User: The target is a carrier domain-containing protein from Nocardiopsaceae.

Target sequence: MTVEPDELVREVATEMGEVLGRPALAEDEDFFDSGGDSYRAIEIITRLVARFGPKEETAAEGLQADLLLAIFDESTPAAVASLLQRQER

Starting minibinder: SLTAEEIIEKFRRIISKLKKSIDDAEERLARDPDDEEARDVLRILARTYRKAVSELEEFLRRNA

Predicted structure:
Amino acid sequence: MTVEPDELVREVATEMGEVLGRPALAEDEDFFDSGGDSYRAIEIITRLVARFGPKEETAAEGLQADLLLAIFDESTPAAVASLLQRQER
Amino acid sequence: SLTAEEIIEKFRRIISKLKKSIDDAEERLARDPDDEEARDVLRILARTYRKAVSELEEFLRRNA
């Protein structure tokens, strides 16, 4: 299944908003600067892998680690969605 | 199109942030050993930290 890039950014932004108790973040809004922390970031990544990632456990754990590295680099919905989009190839 | 130097600095920054987050989780566990959230977070962060270090080491070997 292929997810459109804009839709994926919106889904990530919505997940980030949900763990912060607010509406979806803007695509360039930094999650950590918006009140996020490592605990909530791990919650988001776990949800995203469950929804959009592989079902095989080893592959899912690999994606989780890659997404965590990405969010610690840049915690915007666009940055996280970009890595998820690459996964579909 | 990051340079090798930019890639190394990016991994160092990520590793530094992971280390700070790990220290925070360890401090929570020291105060409350039954803190399941801190324990789970620490396990995941430690694994991610080891992966980041491993990827940086591999990059350095390939670009030496």

Model: All structures and binding outcomes here are computed predictions, not experimental measurements.

User: What does S21->L + A52->V do to the binder?

Model: S21 hydrogen-bonds to target S38, and A52 grazes target L69. Predicted affinity is far lower, so the starting design remains the template. The model cannot place this variant reliably; either larger side chain may crowd the interface.

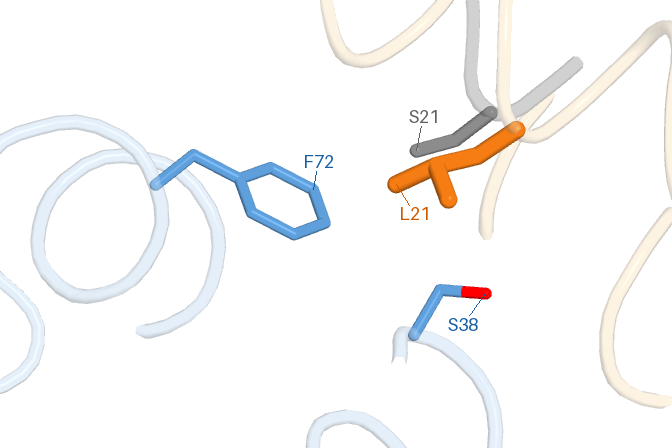
Binder S21->L near target S38 and F72, with the old side chain gray, the new one orange and target residues blue. The close-ups each come from a single predicted structure, whose polar contacts are dashed; some don't hold up in repeat predictions, and the text doesn't count them.

User: How about K10->R + E55->Q?

Model: K10, on the first helix, rests against target D73, while E55, on the second, lies near the similarly negative target D66. Computed binding goes up, and this becomes the template. R10 adds a salt bridge to D73, and neutral Q55 just brushes target L69. Both added attraction and relieved repulsion plausibly suit this acidic surface.

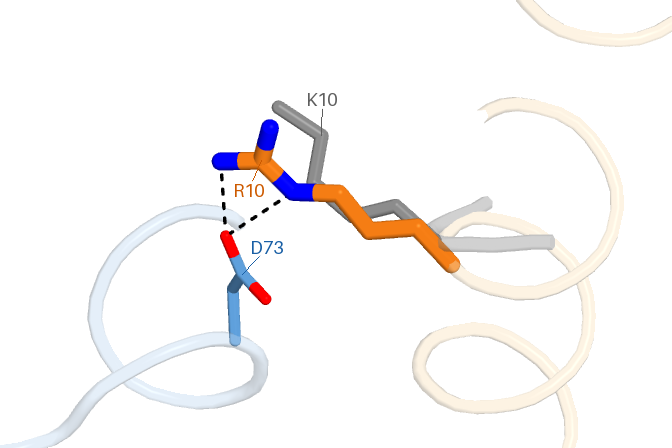
K10->R beside target D73.

User: And I44->Q + K51->Y?

Model: I44 touches target I42 and Q64; K51 forms a salt bridge with target D66 and leans on L69. The variant is less likely to bind, by the model, and is dropped. Q44 keeps I42 and hydrogen-bonds to Q64, and binder L45 gains target S38, but Y51 retains only L69. The lost charge pair may outweigh those gains.

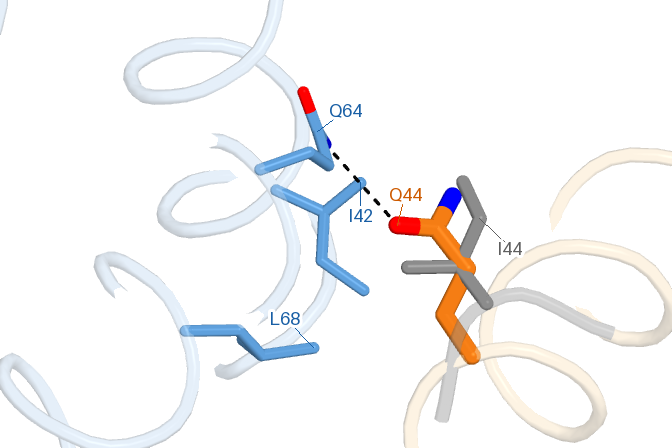
I44->Q with target I42, Q64 and L68.

User: What happens with E9->A + I14->V + S21->H?

Model: E9 has no lasting target contact, I14 lies against target F72 and D73, and S21 lightly touches target S38 and F72 in this template. Computed binding goes down sharply, so the template stands. A9 stays clear, V14 keeps the same partners, and H21 presses on S38 and F72, hydrogen-bonding to S38. These contacts don't explain the drop, though histidine may be too bulky here.

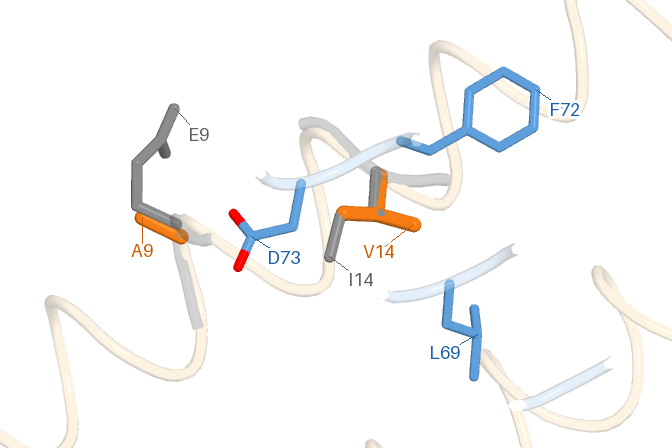
I14->V and E9->A, with target L69, F72 and D73.

User: What about I14->Y + L18->A?

Model: Both original residues contact target F72, and I14 also meets target D73. Predicted affinity is much lower, and neither mutation is kept. No dependable bound structure emerges. Enlarging one side chain and shrinking its neighbor probably distorts the hydrophobic surface that receives the F72 ring.

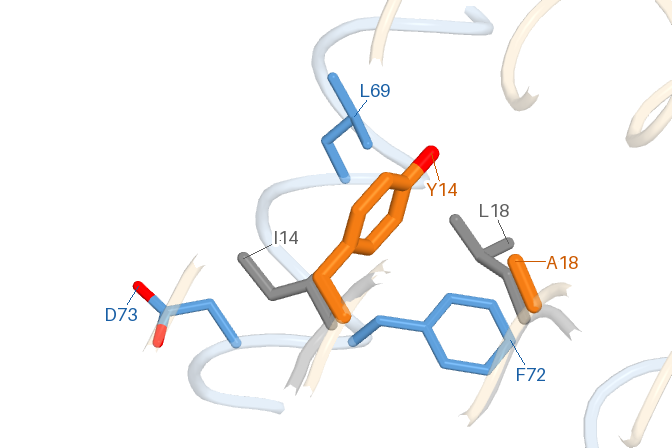
I14->Y + L18->A laid onto the template's pose, with target L69, F72 and D73.

User: How does E37->W + T48->I fare?

Model: E37 sits against target Y39, and T48 against target L68 and L69. Computed binding goes down, leaving the template unchanged. Those contacts persist, while W37 also reaches target I42 and I48 reaches target A65. The contacts alone give no reason for the loss, but the extra bulk may fit awkwardly.

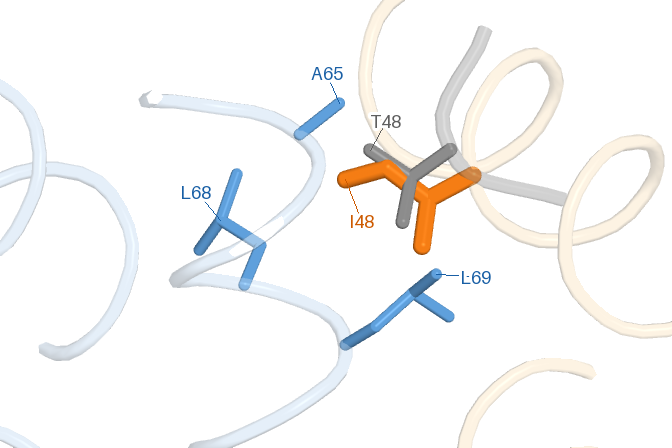
T48->I with target A65, L68 and L69.

User: What comes of R13->K + L18->G + L45->I?

Model: R13 makes a salt bridge with target D73 and a hydrogen bond to its backbone. L18 and L45 touch target F72, with L45 also meeting I42. By the model, this variant is far less likely to bind, and it is discarded. Its placement is uncertain, but glycine removes a hydrophobic side chain and tends to loosen helices, which could undermine the packing around F72.

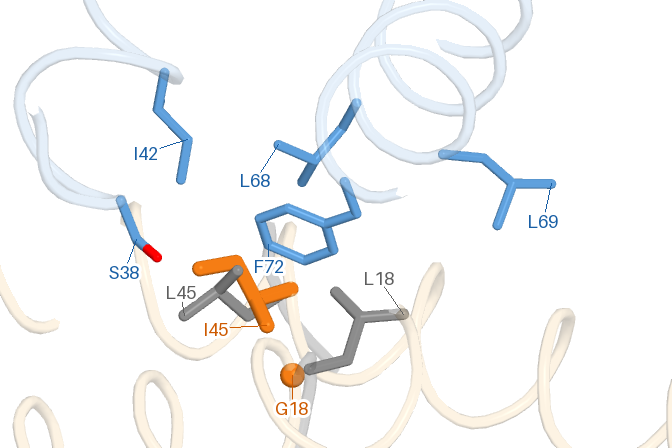
L45->I and L18->G, with target S38, I42, L68, L69 and F72.

User: And E37->V + A38->R?

Model: E37 contacts target Y39, which binder A38 only skims. Predicted affinity is far lower, so the template stays. The model settles on no clear complex. A long arginine might obstruct Y39, or valine, a poor helix former, might disturb the start of the second helix.

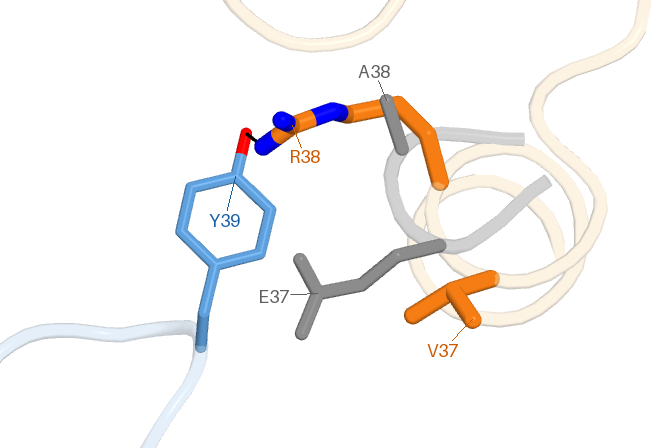
E37->V + A38->R beside target Y39.

User: What does K17->Y + D24->F + K51->N do?

Model: K17 lies along target F72 and hydrogen-bonds to its backbone, D24 grazes target Y39, and K51 pairs with target D66 while touching L69. Computed binding goes down steeply, and the mutations are left behind. The new contacts cannot be assigned reliably. Removing both lysines plausibly costs polar anchors on an acidic target.

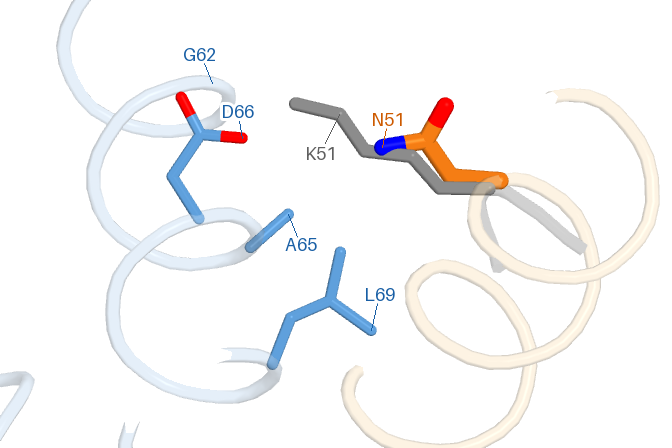
K51->N laid onto the template's pose, with target G62, A65, D66 and L69.

User: How about T48->V + L60->I?

Model: T48 rests on target L68 and L69, while L60 has no regular target partner. Predicted affinity is higher, making this the template. V48 keeps both leucines and adds target A65, I60 stays off the interface, and binder R13 loses its salt bridge to target D73. Valine replaces threonine's hydroxyl with a methyl at nearly the same size, which likely suits this nonpolar patch, although I60 could contribute indirectly.

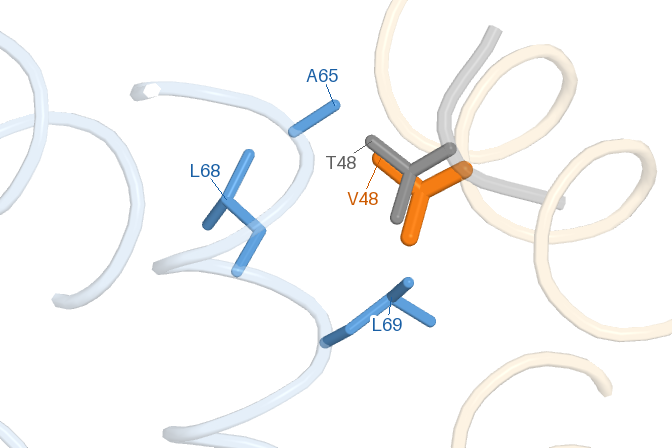
T48->V with target A65, L68 and L69.

User: What happens with I14->V + E37->A + A52->G?

Model: I14 touches target F72 and D73, E37 meets target Y39, and A52 brushes target L69. Computed binding goes up, and all three mutations enter the template. The smaller residues preserve those contacts, and binder R28 gains a hydrogen bond to Y39. Trimming may let the helices settle better, and shedding a negative charge may help, but the individual effects cannot be separated.

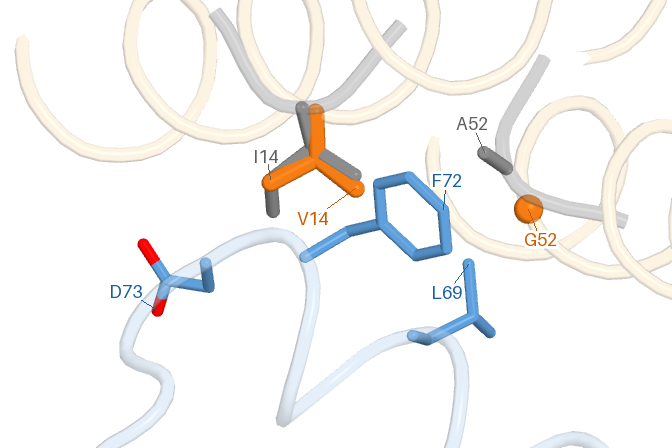
I14->V and A52->G, with target L69, F72 and D73.

User: And K19->Q + S21->H + D40->H?

Model: S21 now hydrogen-bonds to target S38 and contacts F72; K19 and D40 have no consistent target contacts. The model makes this variant much less likely to bind, so it is set aside. H21 touches both partners without the hydrogen bond, while Q19 and H40 remain unengaged. A ring may fit poorly in the space serine occupies.

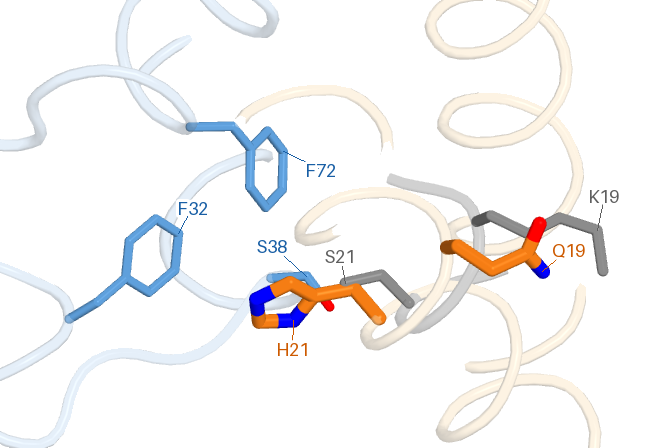
S21->H and K19->Q, with target F32, S38 and F72.

User: What about S16->A + S21->H?

Model: S16 has no stable contact with the target, whereas S21 engages target S38 and F72. Predicted affinity is much lower, and the template holds. A16 adds no contact, and H21 lies against both residues but loses the S38 hydrogen bond. Histidine is the likelier cause, being the mutation at the interface.

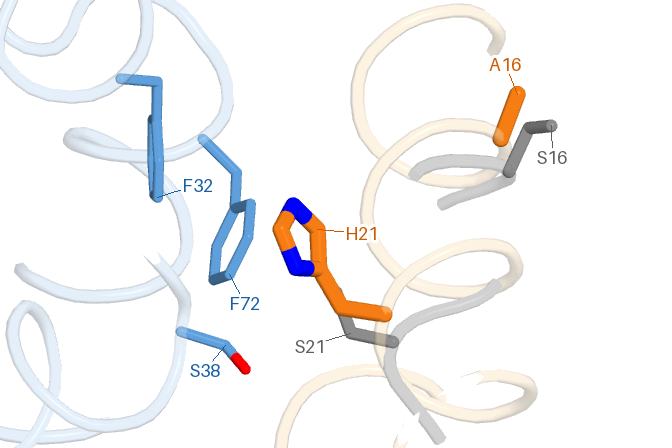
S21->H + S16->A, with target F32, S38 and F72.

User: How does S21->H + R31->A + I44->T fare?

Model: S21 meets target S38 and F72, I44 meets target I42, and R31 has no steady partner there. Computed binding goes down a long way, so nothing carries forward. H21 additionally reaches target F32 but lacks the hydrogen bond, T44 keeps I42, and A31 stays clear. Crowding at 21 and a less hydrophobic residue at 44 could both matter.

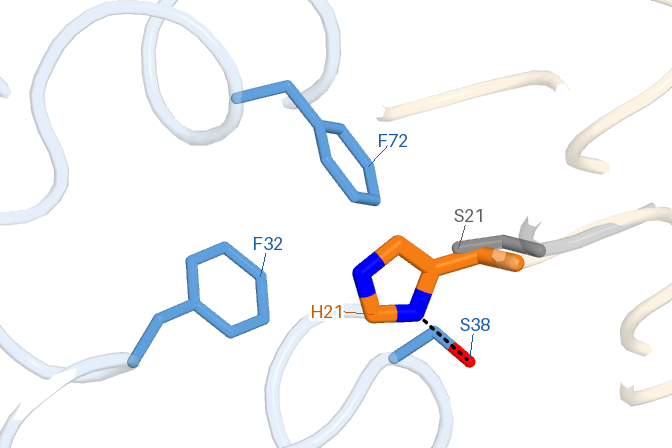
S21->H with target F32, S38 and F72.

User: And S21->H + Y49->R?

Model: S21 hydrogen-bonds to target S38 beside F72, and Y49 makes no sustained target contact. Predicted affinity is lower, and the template is retained. H21 keeps both partners and the hydrogen bond, R49 gains nothing, and binder R28 loses its hydrogen bond to target Y39. Bonding to S38 is apparently not enough, so size may matter too.

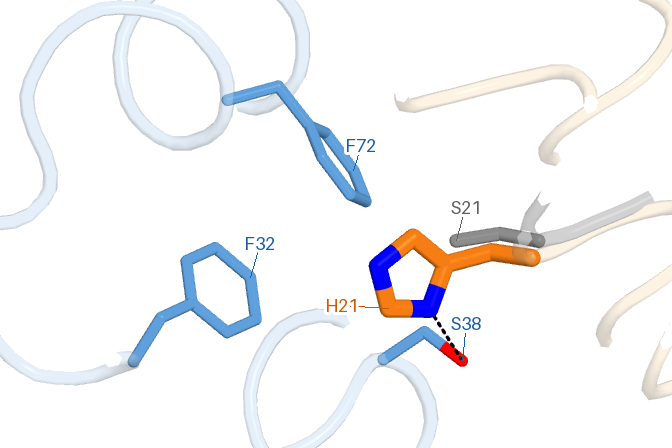
S21->H near target F32, S38 and F72.

User: What does S16->A + S21->H + I44->T do?

Model: S16 is off the interface, S21 engages target S38 and F72, and I44 rests on target I42. Binding is far less likely, by the model, and the variant is dropped. A16 stays clear, while H21 and T44 preserve the contacts, including the S38 hydrogen bond. That leaves the loss unexplained, although a poor fit for histidine would agree with the earlier variants.

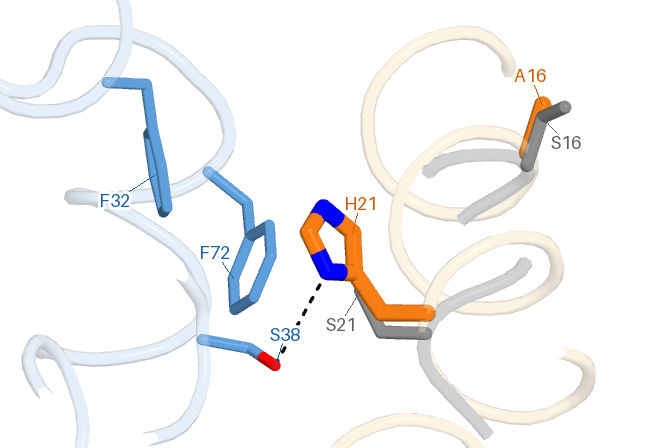
S21->H and S16->A, with target F32, S38 and F72.

User: How about A37->I + L45->T + V48->L?

Model: A37 touches target Y39, L45 spans target I42 and F72, and V48 covers target A65, L68 and L69. Computed binding goes down greatly, and the template is unchanged. No trustworthy arrangement is predicted. Threonine puts a polar group into the hydrophobic center, and the larger residues at 37 and 48 may hold the surfaces apart.

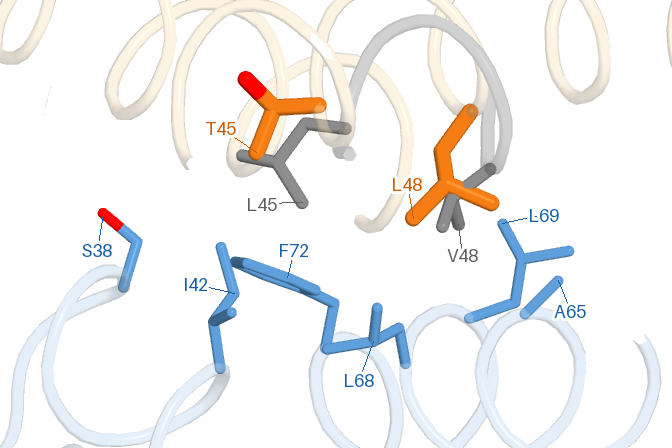
V48->L and L45->T, with target S38, I42, A65, L68, L69 and F72.

User: What comes of K51->N + Q55->R?

Model: K51 forms a salt bridge with target D66 and leans on L69; Q55 only grazes both. Predicted affinity is lower, so neither mutation stays. N51 scarcely reaches L69, while R55 takes over the salt bridge and the L69 packing. The contacts don't settle why this exchange loses, but position 51 may offer better geometry for the charge.

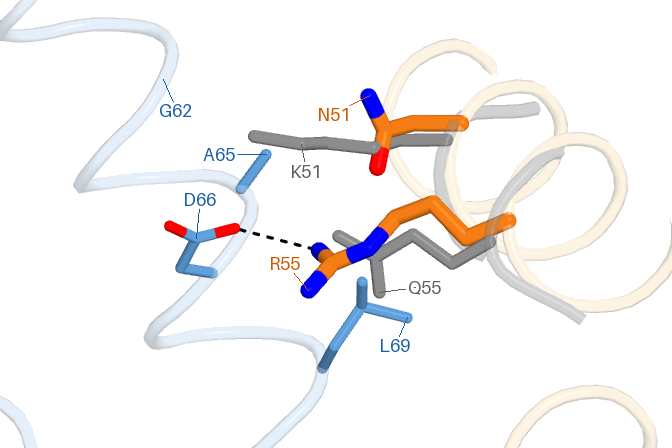
K51->N + Q55->R, with target G62, A65, D66 and L69.

User: And R28->V + I44->M?

Model: R28 lies against target Y39 and hydrogen-bonds to it, and I44 contacts target I42. This variant is much less likely to bind, by the model, and is not adopted. Its bound position is unresolved. Valine lacks arginine's reach and hydrogen-bonding groups, and flexible methionine may fit I42 less snugly.

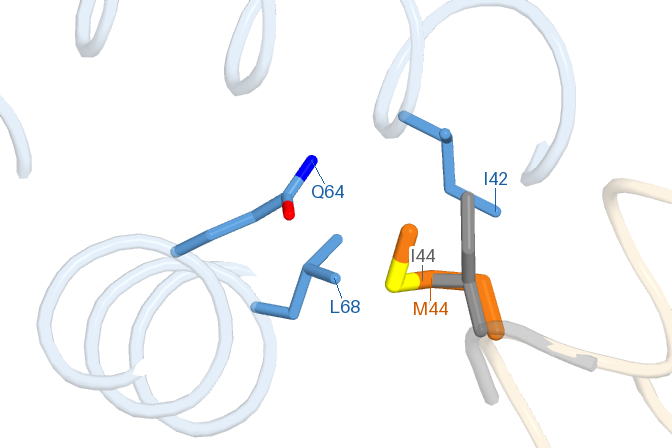
I44->M with target I42, Q64 and L68.

User: Which design comes out best overall?

Model: It is the template carrying K10->R + I14->V + E37->A + T48->V + A52->G + E55->Q + L60->I. Its predicted affinity is far higher than the starting design's, and its interface is modelled with confidence.

Final sequence: SLTAEEIIERFRRVISKLKKSIDDAEERLARDPDDEAARDVLRILARVYRKGVSQLEEFIRRNA

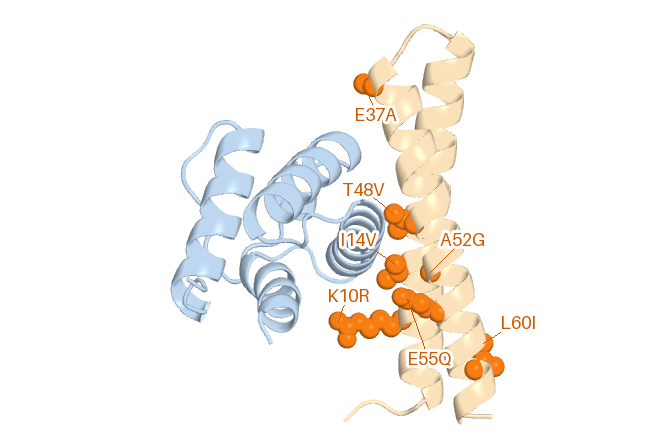
The whole final complex, with the target pale blue, the binder pale orange and side chains that differ from the start as orange spheres.

User: What does this target want from a binder?

Model: The predictions favor a hydrophobic center built from modest aliphatic side chains. Binder V14, L18 and L45 gather around target F72; binder V41, I44 and L45 cover target I42; and binder V48 fits against target A65, L68 and L69.

Around that center, they favor positive residues facing the target's acids: R10 with target D73 and E74, and K51 with target D66, accompanied by a neutral residue at binder position 55. Hydrogen bonds run from binder K17 to the target's F72 backbone, from S21 to target S38, and from R28 to target Y39. Small residues appear to suit binder positions 21, 37 and 52.

The predictions argue against histidine or leucine at 21, bulky or branched residues at 37, and going larger than valine at 48. Variants that replace L18, I44 or L45, or give up K17, R28 or K51, also have lower predicted affinity. Because every variant combines mutations, these preferences are inferences, but added contacts alone repeatedly fail to raise computed binding.